# Side-chain replacements in an antibody Fv modelled against an integrase family protein

The target is an integrase family protein from Pseudomonadota.

Target sequence: MKTLSHSLEDYLALRRALGFKMNDAQRLLSRFLVFLEQQGSAHITSELALQWATQSPTTSPAEGARRLTLVRGFARFRAAIDPQTQIPAIGLLSARPPSVSG

Starting Fv, with heavy (HC) and light (LC) chains each numbered sequentially: VH: QVQLQQSGPGLVKPSQTLSLTCGISGDSISSNKAIWNWLRQSPSRGLEWLGRTYYSSSWQNDYAVSMKSRITINPDTSRNQFSLQLNSVTPEDTAVYYCARRGRYGNSGGEKLSEVWGRGTLVTVSS VL: QSVLTQPPSASGTPGQRVTISCSGSSSSVGLGGVNWYQQVPGKPPKLLIYYMNKRASGVSDRFSGSKSGTSASLAISGLQSEDEADYYCEAYDIKKDVRVFGGGTKLTVL

All structures and outcomes below are computed predictions, judged at the interface, and none is measured.

Step 1. HC Gly106Asn/LC Asp97Thr has a strongly negative predicted effect, and the starting design remains the current lead. LC Asp97 hydrogen-bonds to target Ser5, which threonine only grazes, while HC Asn106 finds no steady partner. The pose shifts, and HC Arg104 and Tyr105 lose their hydrogen bonds to target Gly40 and Gln39. Either replacement could be responsible.

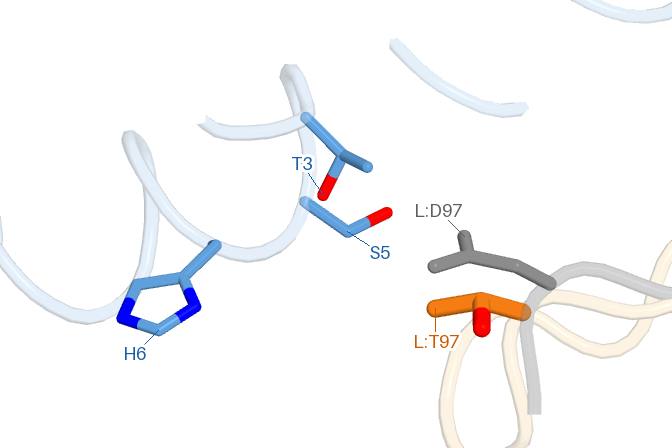
LC Asp97Thr beside target Thr3, Ser5 and His6, with the old side chain gray, the new one orange and the target residues blue. Each close-up shows one of several predicted models, with close polar atoms joined by dashes; a bond that most other predictions lack is treated as absent in the text.

Step 2. With HC Gln60His/Arg104Pro, predicted binding is essentially unchanged, and the pair is not kept. Position 60 moves from target Ala42 to Met1. Proline gives up the arginine's packing on target Gln39 and Gly40 and its hydrogen bond to the Gly40 backbone. In the shifted pose, HC Ile35 and Tyr54 settle against target Ala42, which may compensate.

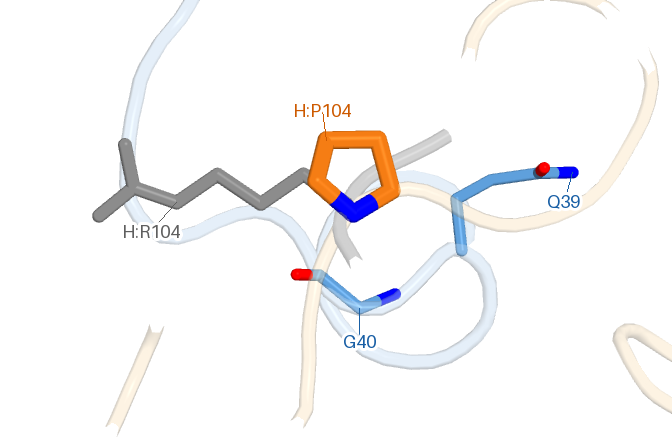
HC Arg104Pro near target Gln39 and Gly40, with the old binder superposed on the new pose.

Step 3. HC Ile29Val/LC Ile94Leu improves the modelled interface and becomes the current lead. HC position 29 has no steady target contact in either form, and LC Leu94 covers target Ser5, Ser30 and Leu33 just as isoleucine does. At target Glu37, HC Arg52 gains packing while LC Arg99 loses its salt bridge. These contacts do not clearly explain the gain or assign it to one replacement.

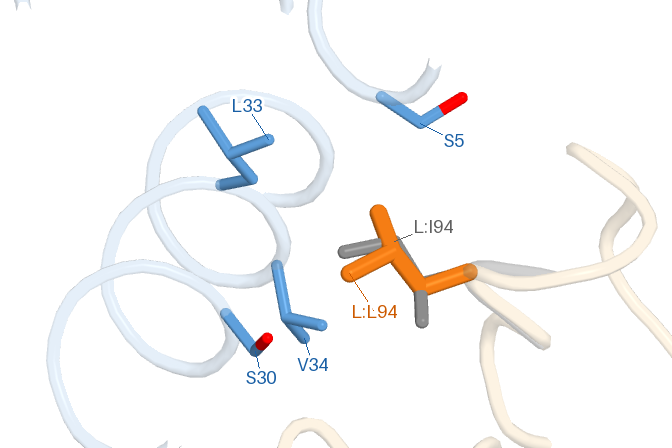
LC Ile94Leu with target Ser5, Ser30, Leu33 and Val34.

Step 4. LC Met52Glu weakens predicted binding and is dropped. Methionine has no steady contact, whereas glutamate forms a salt bridge with target Arg31. However, neighbouring LC Tyr51 gains contacts with target Arg31 and Val34 while losing its hydrogen bond to Gln55, and LC Leu31 no longer packs on target Val34. The new charge pair apparently does not repay this rearrangement.

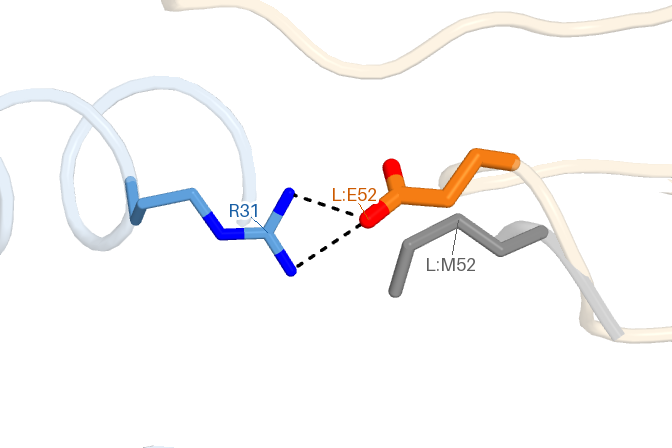
LC Met52Glu and target Arg31.

Step 5. The HC Ser57Lys/LC Tyr92His variant is far less likely to bind, by the model, and is set aside. In the current lead, HC Ser57 hydrogen-bonds to target Gln84, and LC Tyr92 lies against target Val34 and Glu37. The variant cannot be placed with confidence, so its contacts are unknown. A long cation may fit poorly at the first site, or a smaller, more polar ring may cover the second less well.

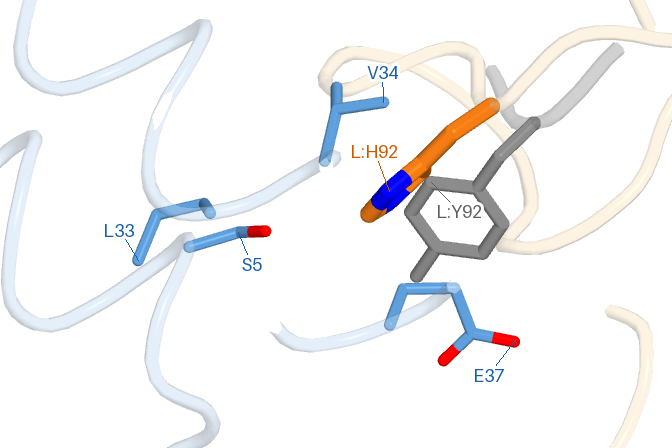
LC Tyr92His with target Ser5, Leu33, Val34 and Glu37.

Step 6. After LC Asp97Leu alone, the modelled interface deteriorates sharply, and aspartate is retained. No reliable pose emerges. Leucine is similar in size but cannot accept the hydrogen bond from target Ser5, which suggests that this site needs a polar partner.

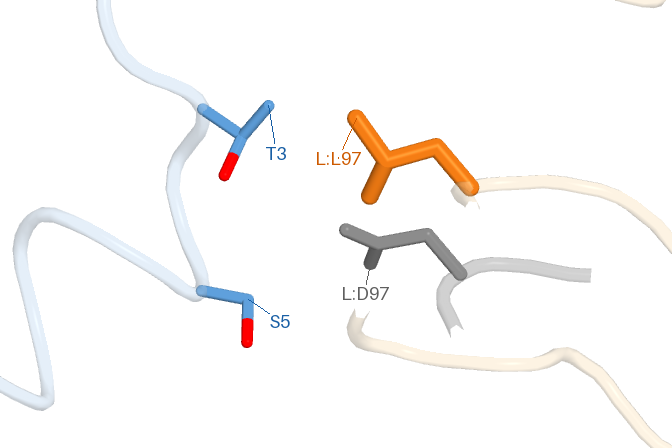
LC Asp97Leu near target Thr3 and Ser5.

Step 7. Predicted binding is much weaker with LC Arg99Asn, which is not adopted. Arginine only brushes target Glu37 in the current lead, and asparagine hydrogen-bonds to it. LC Leu94 also gains a backbone bond to target Ser5, but LC Asp97 loses its bond to that serine and HC Arg104 its bond to target Gly40. These indirect losses, or the removal of a positive charge near Glu37, may outweigh the additions.

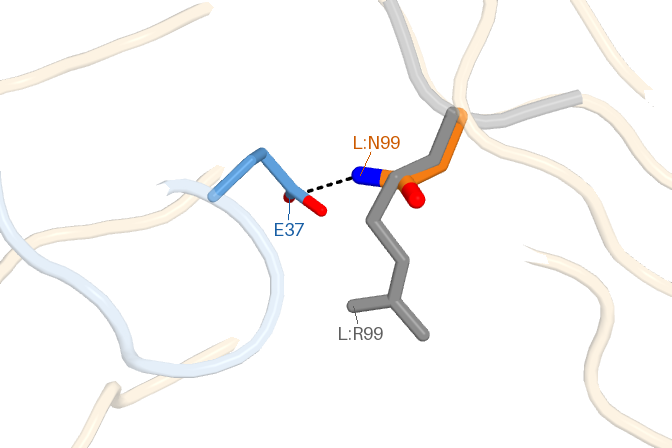
LC Arg99Asn and target Glu37.

Step 8. The predicted effect of HC Ser56Leu/HC Ser108Phe/LC Asp97Gly is negative, leaving the current lead in place. HC Leu56 packs on target His43, which serine only skims, but HC Phe108 finds no steady contact and LC Gly97 loses the bond to target Ser5. The pose shifts, removing heavy-chain contacts with target Glu37, Ala42 and Gln84. The result fits a need for Asp97, although it does not isolate that residue.

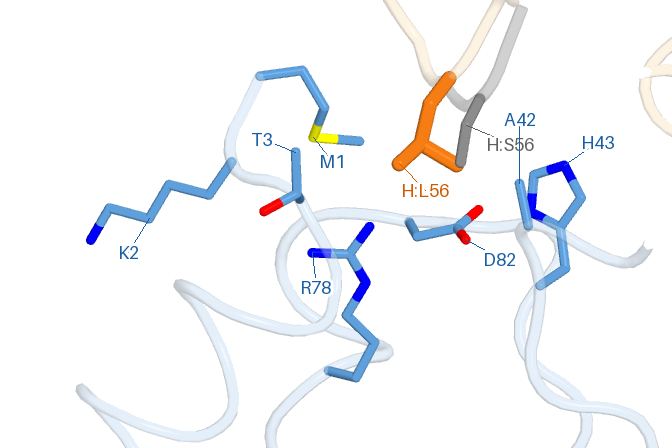
HC Ser56Leu near target Ala42, His43, Arg78 and Asp82, with the old binder superposed on the new pose.

Step 9. HC Tyr54Arg leaves the modelled interface about as good as before and is not carried forward. Tyrosine rests on target Gly40, while arginine rests on Ala42 in a shifted pose. HC Leu113 gains packing on target Gln39, and HC Ser57 loses its bond to target Gln84, among other exchanges. This target loop seems to accept either large side chain.

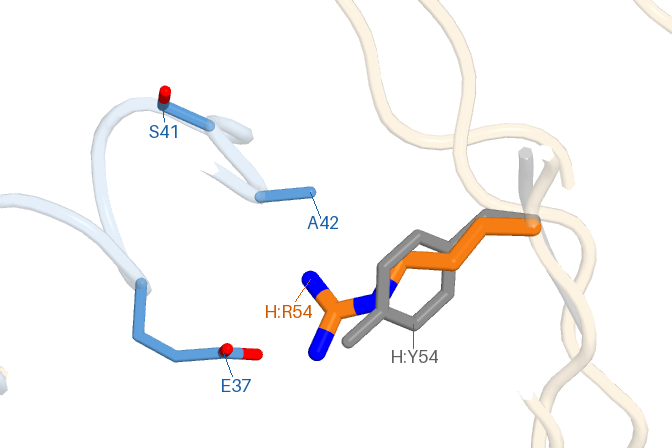
HC Tyr54Arg with target Glu37, Ser41 and Ala42, the old binder being superposed on the new pose.

Step 10. LC Val98Ser makes the Fv more likely to bind, by the model, and gives the new current lead. Neither residue touches the target steadily, so the contacts offer no explanation. An indirect effect on the CDR-L3 loop, which carries adjacent Asp97, is possible.

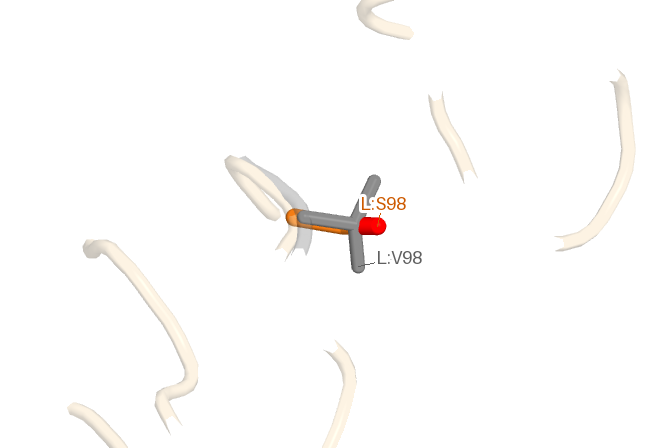
LC Val98Ser, with no target residue close enough to be drawn.

Step 11. For LC Leu31Phe/Tyr92Arg/Leu94Ser, the predicted effect is strongly negative, and all three are discarded. The original residues together cover target Ser30, Leu33, Val34 and Glu37 along one helix. The variant has no dependable pose. Enlarging one side chain, charging another and shrinking the third probably disrupts this largely nonpolar packing, though their shares cannot be separated.

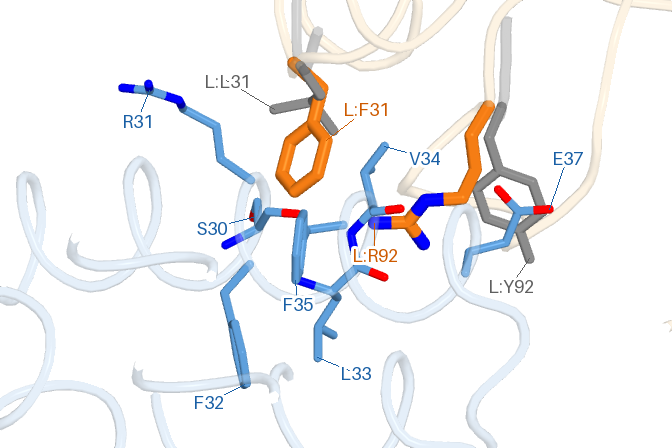
LC Leu31Phe and Tyr92Arg along target Ser30 to Phe35 and Glu37, with the variant superposed on the earlier design's pose.

Step 12. Predicted binding is stronger with HC Asn107Gly/LC Val34Asp/LC Leu94Ile, which becomes the current lead. HC Gly107 only grazes target Gln55, and LC Asp34 has no steady contact; neither predecessor has one either. The restored LC Ile94 keeps the packing on target Ser30 and bonds to Ser5 through its backbone. As the pose shifts, HC Arg52, Ser56 and Tyr105 gain hydrogen bonds to the target backbone at Glu37, Gly40 and Gln38, respectively, while contacts with Ala42 and Gln84 disappear. Glycine's flexibility may help CDR-H3 settle, but no replacement is tested alone.

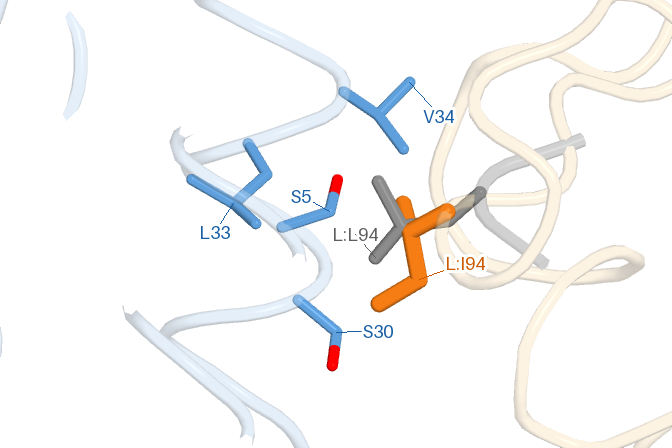
LC Leu94Ile with target Ser5, Ser30, Leu33 and Val34.

Step 13. The modelled interface deteriorates greatly with HC Gly107Asn/HC Gly110Lys/LC Leu31Ser, and the set is not kept. LC Ser31 scarcely reaches target Ser30 and Val34, on which leucine packs. HC Asn107 makes only glancing contacts, and HC Lys110 makes no steady ones. The pose moves, and heavy-chain hydrogen bonds to target Gln38, Gly40 and Gln55 are lost. Reduced packing and a less flexible CDR-H3 are both plausible causes.

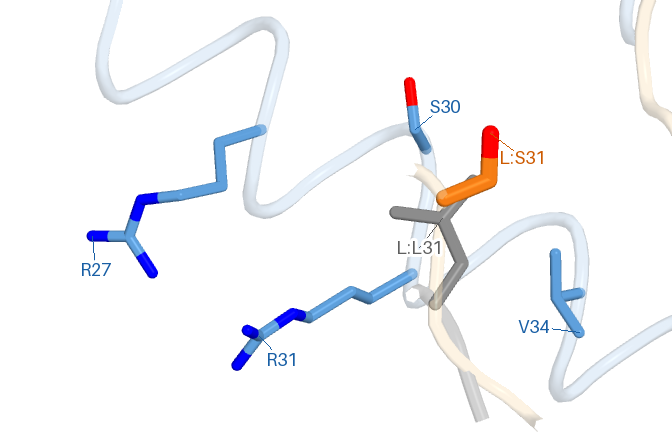
LC Leu31Ser with target Arg27, Ser30, Arg31 and Val34.

Step 14. LC Asp97Thr, now on its own, weakens predicted binding, so aspartate stays. In the current lead it hydrogen-bonds to both target Thr3 and Ser5, whereas threonine merely brushes Ser5. More distant bonds to target Gln38 and Gln55 also disappear. Together with the leucine and glycine variants, this suggests that the carboxylate anchors the interface in a way a hydroxyl cannot.

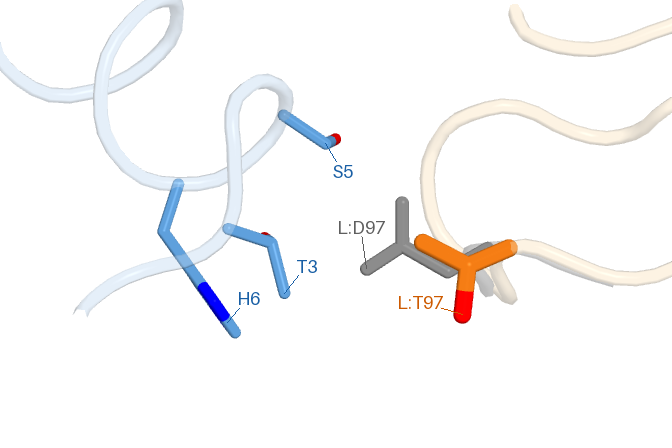
LC Asp97Thr beside target Thr3, Ser5 and His6.

Step 15. HC Gly106Leu/LC Gly33Met/LC Tyr51Lys is much less likely to bind, by the model, and the current lead stands. LC Met33 adds packing on target Val34, Phe35 and Gln38, where glycine has little contact. However, target Gln55 loses its hydrogen bonds from both the HC Gly106 backbone and LC Tyr51, and bonds to target Gln38 and Gly40 are also lost. The added bulk may displace this polar network.

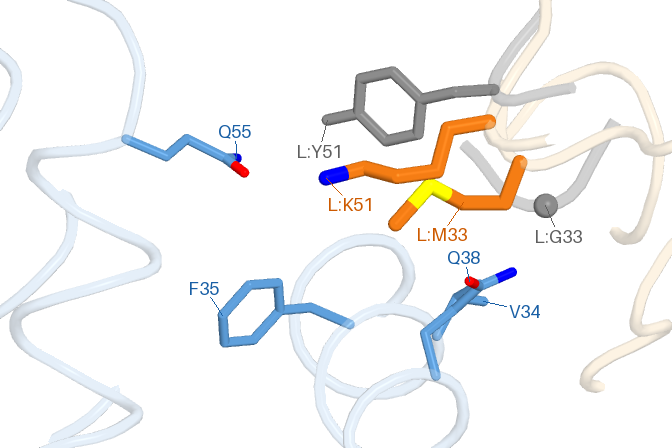
LC Gly33Met and Tyr51Lys with target Val34, Phe35, Gln38 and Gln55.

The best design overall is that of step 12, with a confidently modelled interface and far stronger predicted binding than the start. It carries HC Ile29Val/Asn107Gly and LC Val34Asp/Val98Ser, with LC position 94 back at isoleucine. None of these net changes makes a firm target contact, so their benefit is probably indirect.

Final Fv: VH: QVQLQQSGPGLVKPSQTLSLTCGISGDSVSSNKAIWNWLRQSPSRGLEWLGRTYYSSSWQNDYAVSMKSRITINPDTSRNQFSLQLNSVTPEDTAVYYCARRGRYGGSGGEKLSEVWGRGTLVTVSS VL: QSVLTQPPSASGTPGQRVTISCSGSSSSVGLGGDNWYQQVPGKPPKLLIYYMNKRASGVSDRFSGSKSGTSASLAISGLQSEDEADYYCEAYDIKKDSRVFGGGTKLTVL

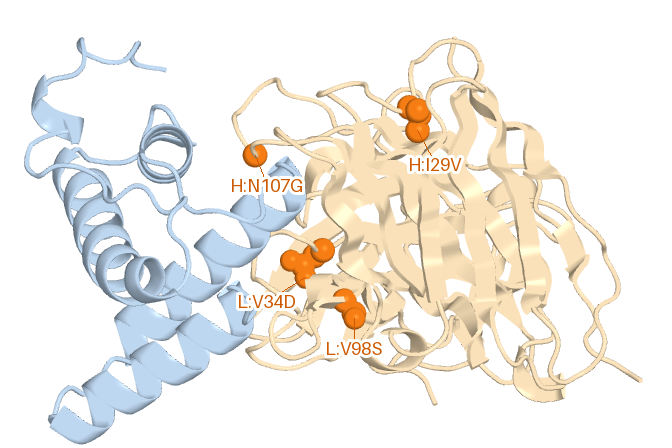
The final complex, with the target pale blue, the binder pale orange and side chains that differ from the start shown as orange spheres.

Against this target, the predictions most clearly favor aspartate at LC 97, facing target Thr3 and Ser5. They also favor nonpolar cover for the helix around target Ser30 and Val34, supplied by LC Leu31, Tyr92 and isoleucine or leucine at 94, although this evidence comes from combined replacements. Target Glu37 suits nearby arginines: HC Arg52 forms the salt bridge, and LC Arg99 is worth keeping despite little direct contact. Target Gln38, Gly40 and Gln55 take hydrogen bonds from HC Ser56, HC Arg104, LC Tyr51 and the backbones of HC Tyr105, HC Gly106 and LC Gly32. HC positions 54, 60 and 104 appear comparatively tolerant. The predictions argue against removing the Asp97 carboxylate, disturbing the helix packing, or combinations that enlarge the glycines in CDR-H3 and CDR-L1. They also disfavor adding a single contact, such as a salt bridge to target Arg31, at the expense of the surrounding network.